The target is a tetratricopeptide repeat protein from Ancylomarina.

Target sequence: MIQNKDYILKLIEAAGKAITKMIGFKEKGEYTQALDSLNECYTEHFDSIHIETESNAIKLDLYGNLLKEEAEINLKLGHHDKARNLFQKALETLTKAETQSKTFDLKRNVLIQEIRLALKNNLE

Starting binder sequence: QSEEEELKKLSKEERDRVFEEEQERLYQKAEAIAKASGQSFEESVPARLLFIAGSFEIEKERVKLQ

A model of the two together, with the target as the first chain:
Amino acid sequence: MIQNKDYILKLIEAAGKAITKMIGFKEKGEYTQALDSLNECYTEHFDSIHIETESNAIKLDLYGNLLKEEAEINLKLGHHDKARNLFQKALETLTKAETQSKTFDLKRNVLIQEIRLALKNNLE
Amino acid sequence: QSEEEELKKLSKEERDRVFEEEQERLYQKAEAIAKASGQSFEESVPARLLFIAGSFEIEKERVKLQ
């Protein structure tokens, strides 16, 4: 119980810091460093995640957010097949979070809308 | 202190509404920041950073009260 709450709080903090750092690098055109910021978070906190069995909507939301950001960077790098796969995985992850969610939907819906637009605009 | 004590007295559904409203106000504030620079939310780095940082803080507060 207490372990679960502390764990989730650490995930939220780590994901928030990773995404903030990633945005800074991405805006400077430093895409390798942006990806490194995300990969550090994946390695430390999400290395064993299985979307099919994950029941925590917050963890799913965090993971989907990271995948969407990784996809956008790969799109900027011209890696369209990888970006498509990552966007699709992010969408699946966030949709599962929506189904399981007992929390606020606005942030998730902003992410879902961004993913759908990116898929439509870049992968048709 | 007193805000946290008031939130603890609410039902889960009532707390969820409070946090959903807080999230909406954060989004509107971020959009206003972007608009002040003649930008959309997606174009404005300051707006996106505010929304991201604020959204993660809201989620942490929500988790702490569960």
């Amino acid at each position: 119980m207490i372990q679960n709450k502390d764990y989730i709080l650490k995930l939220i903090e780590a994901a928030g810091k990773a995404i903030t750092k990633m945005i800074g690098f991405k805006e400077k055109g430093e895409y390798t460093q942006a990806l490194d910021s995300l990969n550090e978070c994946y390695t430390e906190h999400f290395d064993s995640i299985h979307i099919e069995t994950e029941s925590n909507a917050i963890k799913l939301d965090l993971y989907g957010n990271l995948l969407k950001e990784e996809a956008e960077i790969n799109l900027k790098l011209g890696h369209h097949d990888k970006a498509r796969n990552l966007f699709q995985k992010a969408l699946e992850t966030l949709t599962k979070a929506e189904t399981q969610s007992k929390t606020f939907d606005l942030k998730r819906n902003v992410l879902i809308q961004e993913i759908r637009l990116a898929l439509k605009n870049n992968l048709e | 202190q007193s805000e946290e004590e008031e939130l603890k007295k609410l039902s889960k559904e009532e707390r969820d509404r409070v946090f959903e409203e807080e999230q909406e106000r954060l989004y509107q504030k971020a959009e206003a920041i972007a608009k002040a620079s003649g930008q959309s939310f997606e174009e404005s780095v300051p707006a996106r950073l505010l929304f991201i940082a604020g959204s993660f803080e809201i989620e942490k507060e929500r988790v702490k009260l569960q």

All structures and binding effects here are computed, and would need experiments to confirm them.

## Round 1

How does a binder carrying lysine 12 to tryptophan, aspartate 16 to tryptophan and phenylalanine 56 to tyrosine stack up against the starting sequence?

Prediction: Far behind it. Tyr56 gains a hydrogen bond to target Asn65 but loses phenylalanine's contacts with target Ala15 and Ile19. Binder Trp16 reaches target Thr103, while Trp12 makes no lasting contact. A hydroxyl may suit the largely nonpolar patch poorly, though no replacement is isolated.

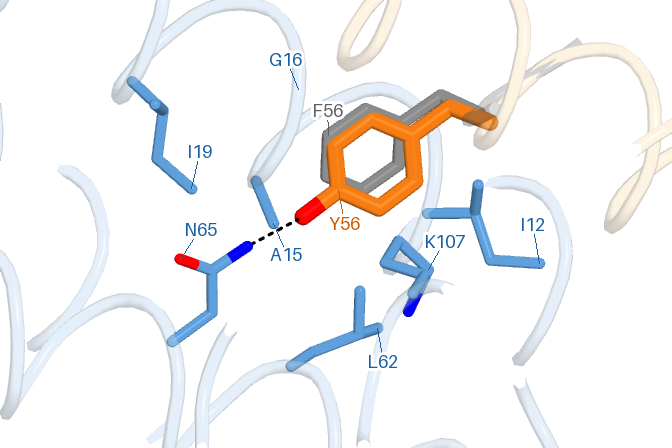
Phenylalanine 56 to tyrosine near target Ile12 and Asn65, with the old side chain gray, the new orange and target residues blue. The close-ups each come from a single predicted structure, whose polar contacts are dashed; the description keeps to bonds found in a majority of the models.

## Round 2

Does the binder gain or lose affinity with glutamate 59 to leucine?

Prediction: It gains affinity. Both side chains rest against target Ile12 and Ile58, so removing a charge beside these hydrophobic residues probably helps. This variant becomes the parent sequence, on which further replacements are made.

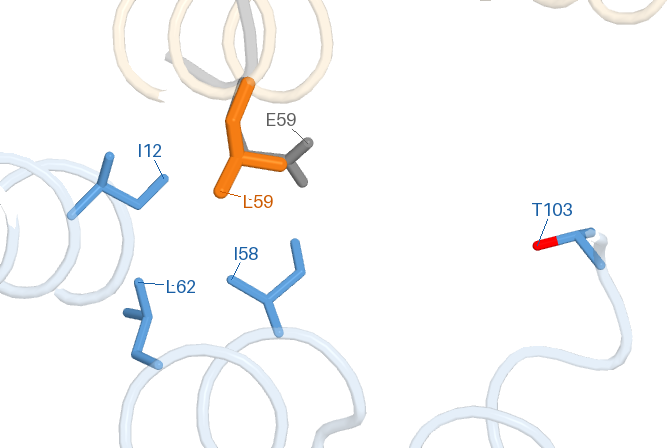
Glutamate 59 to leucine near target Ile12 and Ile58.

## Round 3

Is changing binder tyrosine 27 to glycine, phenylalanine 56 to lysine and lysine 60 to isoleucine deleterious to binding?

Prediction: Yes, severely, and the binder cannot be placed reliably. Previously, Tyr27 met target Leu106 and Val110, Phe56 covered the patch around target Ile12, and Lys60 paired with target Glu13. Lost aromatic packing or a helix weakened by glycine could each contribute.

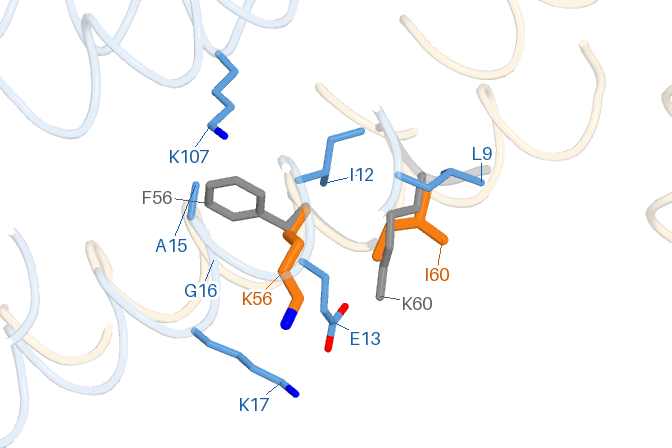
Phenylalanine 56 to lysine and lysine 60 to isoleucine, overlaid on the parent's pose near target Ile12 and Glu13.

## Round 4

How does binder valine 45 to alanine compare with the parent sequence?

Prediction: Roughly level. Alanine still touches target Glu27, suggesting that valine's extra bulk adds little. Valine stays.

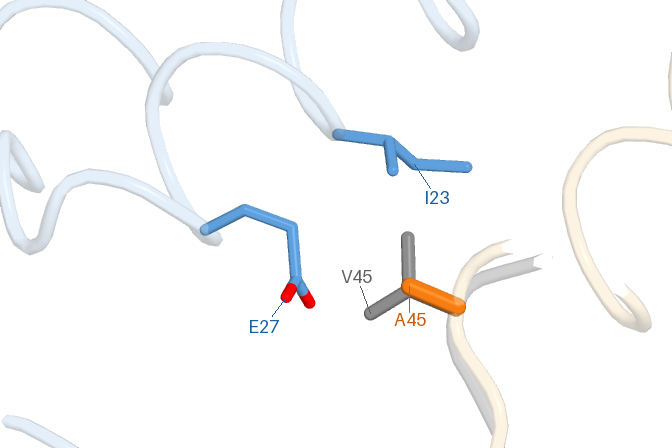
Valine 45 to alanine near target Ile23 and Glu27.

## Round 5

Is affinity gained or lost with binder glutamate 42 to threonine?

Prediction: Neither. The replacement removes a negative loop charge near target Glu114, but threonine only grazes that residue. It is not kept.

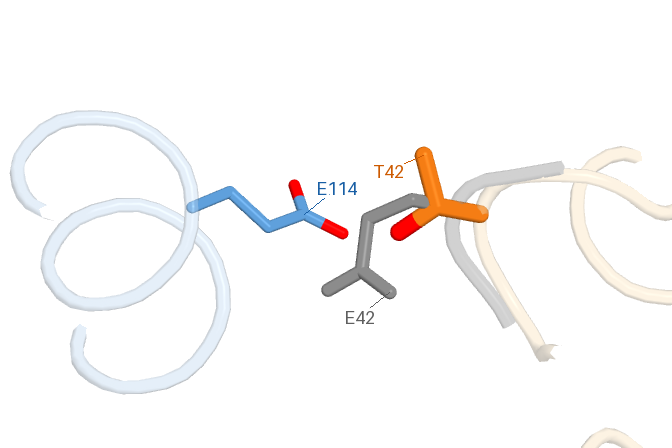
Glutamate 42 to threonine near target Glu114.

## Round 6

Does changing binder isoleucine 52 to histidine, phenylalanine 56 to leucine and valine 63 to arginine harm binding?

Prediction: Yes, greatly, and no dependable bound arrangement emerges. In the parent sequence, these residues line the binder's third helix, meeting target Ile19, Ile12 and Leu9, among others. Two polar side chains and a lost ring plausibly disrupt this hydrophobic strip, though their effects cannot be separated.

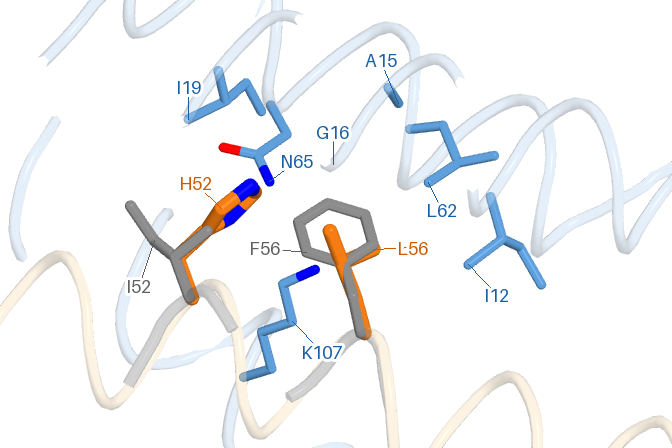
Phenylalanine 56 to leucine and isoleucine 52 to histidine, overlaid on the parent's pose near target Ile12 and Ile19.

## Round 7

Where does binder glutamine 23 to asparagine stand against the parent sequence?

Prediction: Ahead of it. Both amides touch target Leu106, but the shorter one may let its neighbors settle differently. Binder Glu20 gains a hydrogen bond to the backbone of target Leu106, and binder Ser55 gains one to target Lys107. These apparently outweigh Glu20 approaching the like-charged target Asp105, and binder Tyr27 and Phe56 leaving target Leu106 and Ile19, respectively. Asn23 is carried forward.

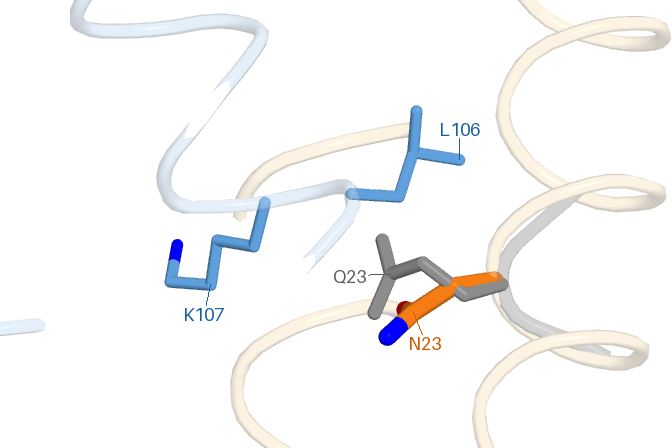
Glutamine 23 to asparagine near target Leu106 and Lys107.

## Round 8

Does the binder gain or lose affinity with glutamate 6 to arginine, glutamate 42 to serine and valine 45 to alanine?

Prediction: It gains, and all three enter the parent sequence. Ser42 offers target Glu114 a hydrogen bond in place of a like charge, Ala45 still touches target Glu27, and position 6 has no stable contact. Meanwhile, binder Arg48 loses a salt bridge to target Glu72, and Ser55 its recent hydrogen bond. Serine is a plausible contributor, but is not tested alone.

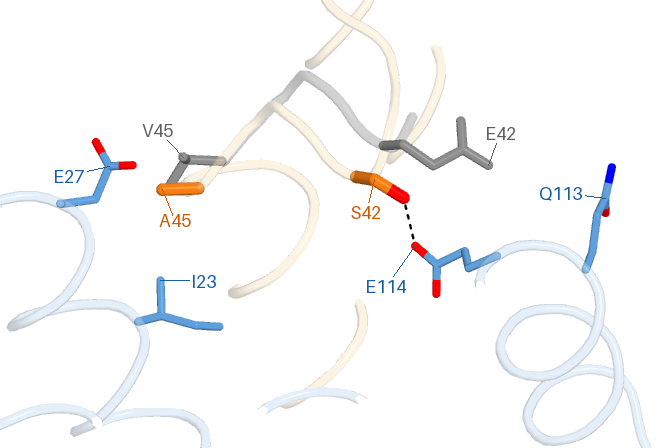
Glutamate 42 to serine and valine 45 to alanine near target Glu114 and Glu27.

## Round 9

Is binder leucine 59 to glutamine deleterious?

Prediction: No, it is about neutral. Glutamine keeps contact with target Ile12 but loses Ile58. This suggests that leucine's earlier advantage owes more to lacking a charge than to being hydrophobic. Leucine stays.

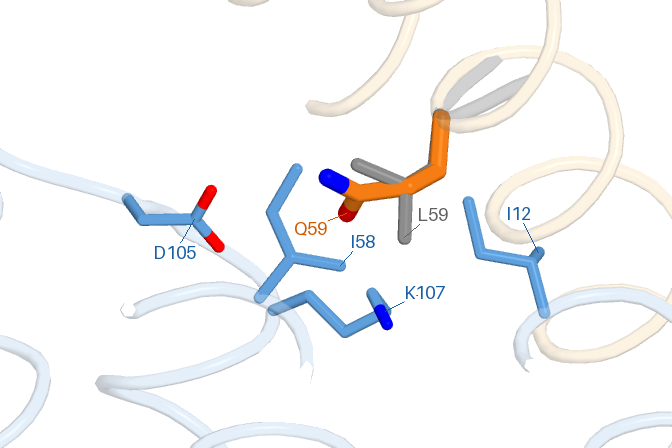
Leucine 59 to glutamine near target Ile12 and Ile58.

## Round 10

How does binder aspartate 16 to glutamate stack up against the parent sequence?

Prediction: About even. The charge is unchanged and neither side chain consistently reaches the target. Aspartate stays.

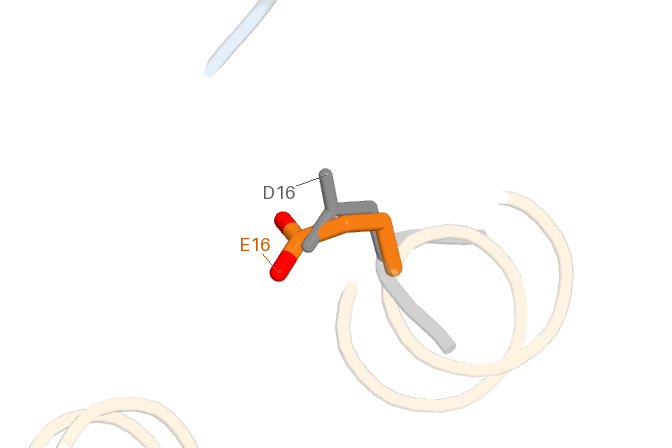
Aspartate 16 to glutamate, with no target residue close enough to draw.

## Round 11

Does affinity rise or fall with binder aspartate 16 to glutamate, arginine 48 to tyrosine and leucine 59 to glutamine?

Prediction: It falls sharply. The replacements at 16 and 59 are each neutral alone, which points to position 48. Tyrosine keeps the contact with target Ile23 and hydrogen-bonds to target Asn65, Lys68 and Glu69, but arginine's salt bridge to Glu69 disappears. Binder Ile52 also leaves target Ile19. The charge pairing seems worth more than the new hydrogen bonds.

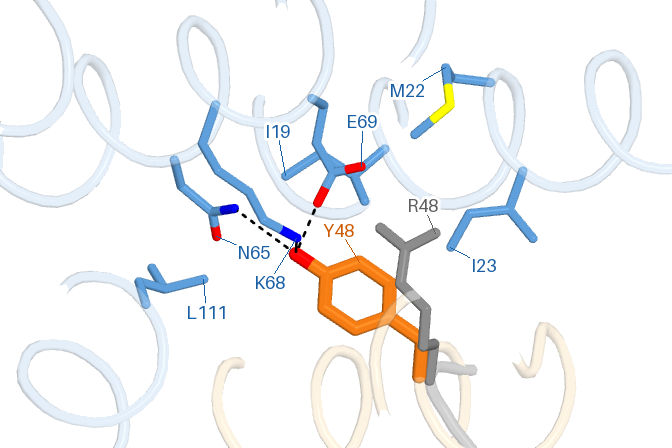
Arginine 48 to tyrosine near target Ile23, Asn65, Lys68 and Glu69.

## Round 12

Is binder isoleucine 52 to methionine detrimental to binding?

Prediction: Yes. Isoleucine sits against target Ile19, whereas methionine merely brushes it and several neighbors, and binder Arg48 loses contact with target Ile23. A compact, branched side chain probably fits better than a long, flexible one.

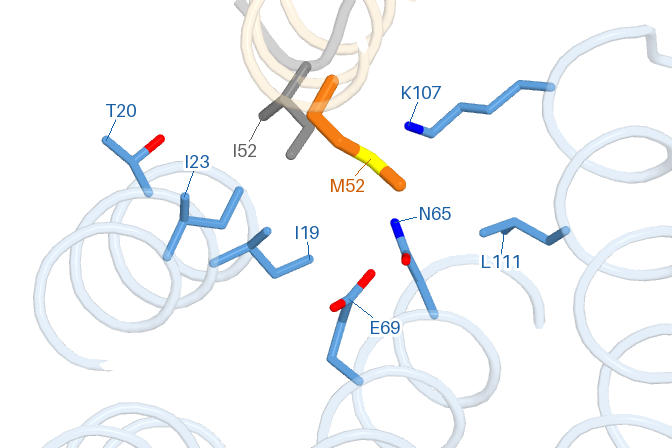
Isoleucine 52 to methionine near target Ile19, Ile23 and Leu111.

## Round 13

How does binder isoleucine 52 to tyrosine fare against the parent sequence?

Prediction: It falls behind. Tyrosine leaves target Ile19 for target Leu111 and a hydrogen bond to Glu114, while binder Arg48 again loses target Ile23. The new contacts apparently do not repay the disturbed packing.

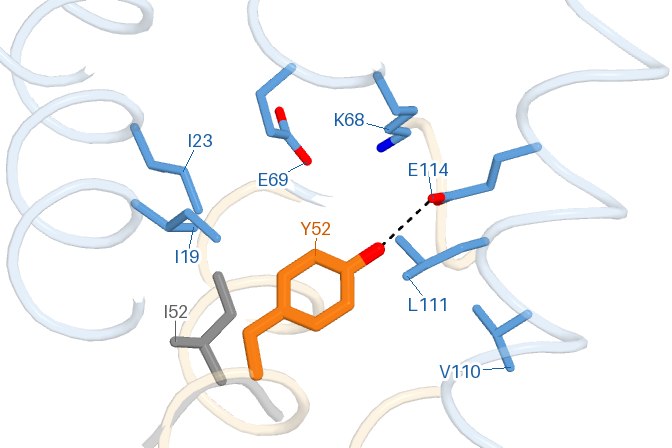
Isoleucine 52 to tyrosine near target Ile19, Leu111 and Glu114.

## Round 14

Does the binder gain or lose affinity with glutamate 3 to leucine, aspartate 16 to glutamate and serine 37 to alanine?

Prediction: Neither gain nor loss. None of these positions holds a target contact before or after, and the parent sequence stands.

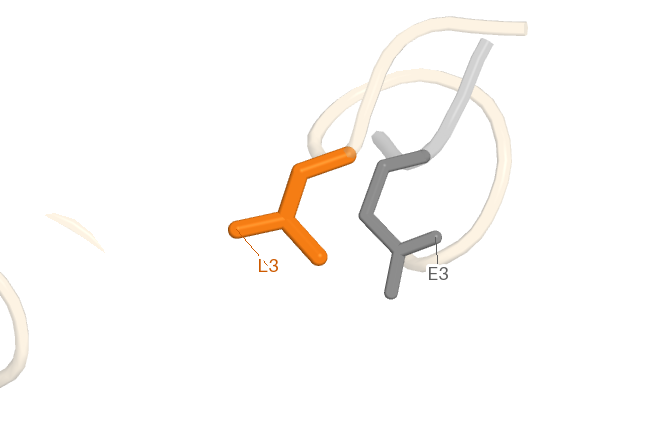
Glutamate 3 to leucine, with no target residue near enough to show.

## Round 15

Is binder phenylalanine 56 to tryptophan deleterious?

Prediction: Yes. Tryptophan keeps the contacts with target Ile12, Ala15, Gly16, Leu62 and Lys107 and adds Ile19, so contacts alone do not explain the loss. The larger ring may crowd the site.

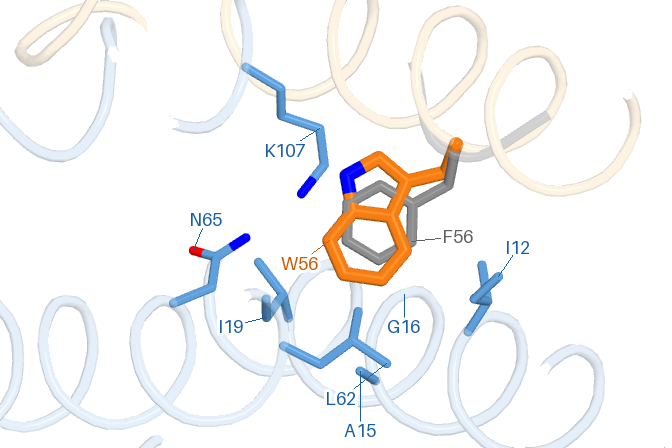
Phenylalanine 56 to tryptophan near target Ile12, Gly16, Ile19 and Leu62.

## Round 16

How does binder lysine 60 to alanine compare with the parent sequence?

Prediction: Roughly level. Lysine lies along target Leu9 and Ile12, which alanine scarcely reaches, so that packing appears dispensable. Lysine stays.

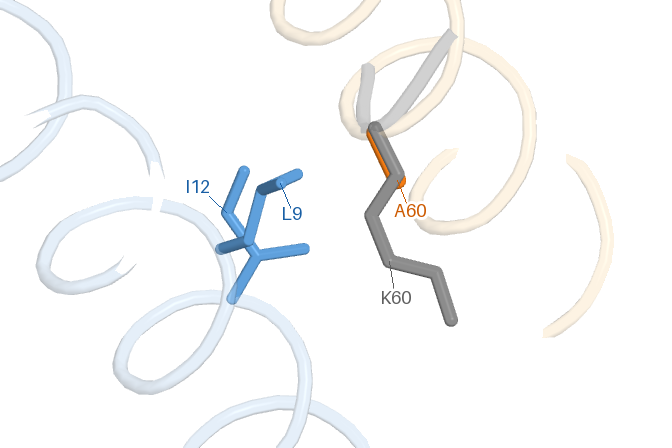
Lysine 60 to alanine near target Leu9 and Ile12.

## Round 17

Is affinity gained or lost with binder leucine 59 to methionine?

Prediction: Neither. Methionine keeps target Ile12 and trades target Ile58 for Leu62 and Lys107, consistent with a site that accepts several uncharged side chains. Leucine stays.

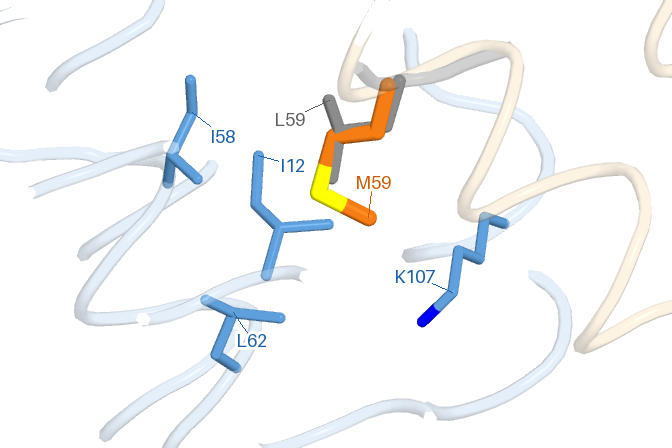
Leucine 59 to methionine near target Ile12, Ile58, Leu62 and Lys107.

## What this target wants

The best design comes from round 8 and is predicted to bind far better than the start. It carries Arg6, Asn23, Ser42, Ala45 and Leu59.

Final binder sequence: QSEEERLKKLSKEERDRVFEEENERLYQKAEAIAKASGQSFSESAPARLLFIAGSFEILKERVKLQ

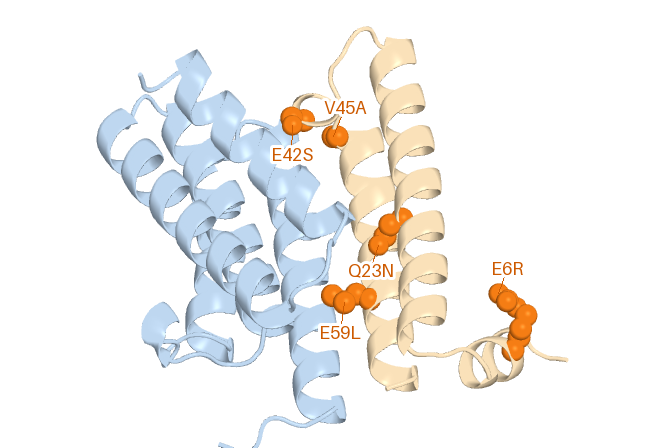
The final complex, with the target pale blue, the binder pale orange and side chains that differ from the start as orange spheres.

The predictions favor a largely hydrophobic face on the binder's third helix: phenylalanine at 56 against target Ile12, Ala15, Gly16 and Leu62, isoleucine at 52 against target Ile19, and an uncharged residue at 59. Alongside it, they favor arginine at 48 paired with target Glu69, asparagine at 23 beside target Leu106 and, less certainly, serine at 42 facing target Glu114.

Binder positions 45 and 60 tolerate alanine, and the replacements tried only at positions away from the interface change little. The predictions argue against methionine or tyrosine at 52, tryptophan at 56 and probably tyrosine at 48, even where these bring new contacts. Every variant that gives up binder Phe56 is predicted to bind worse, although only tryptophan is tested alone.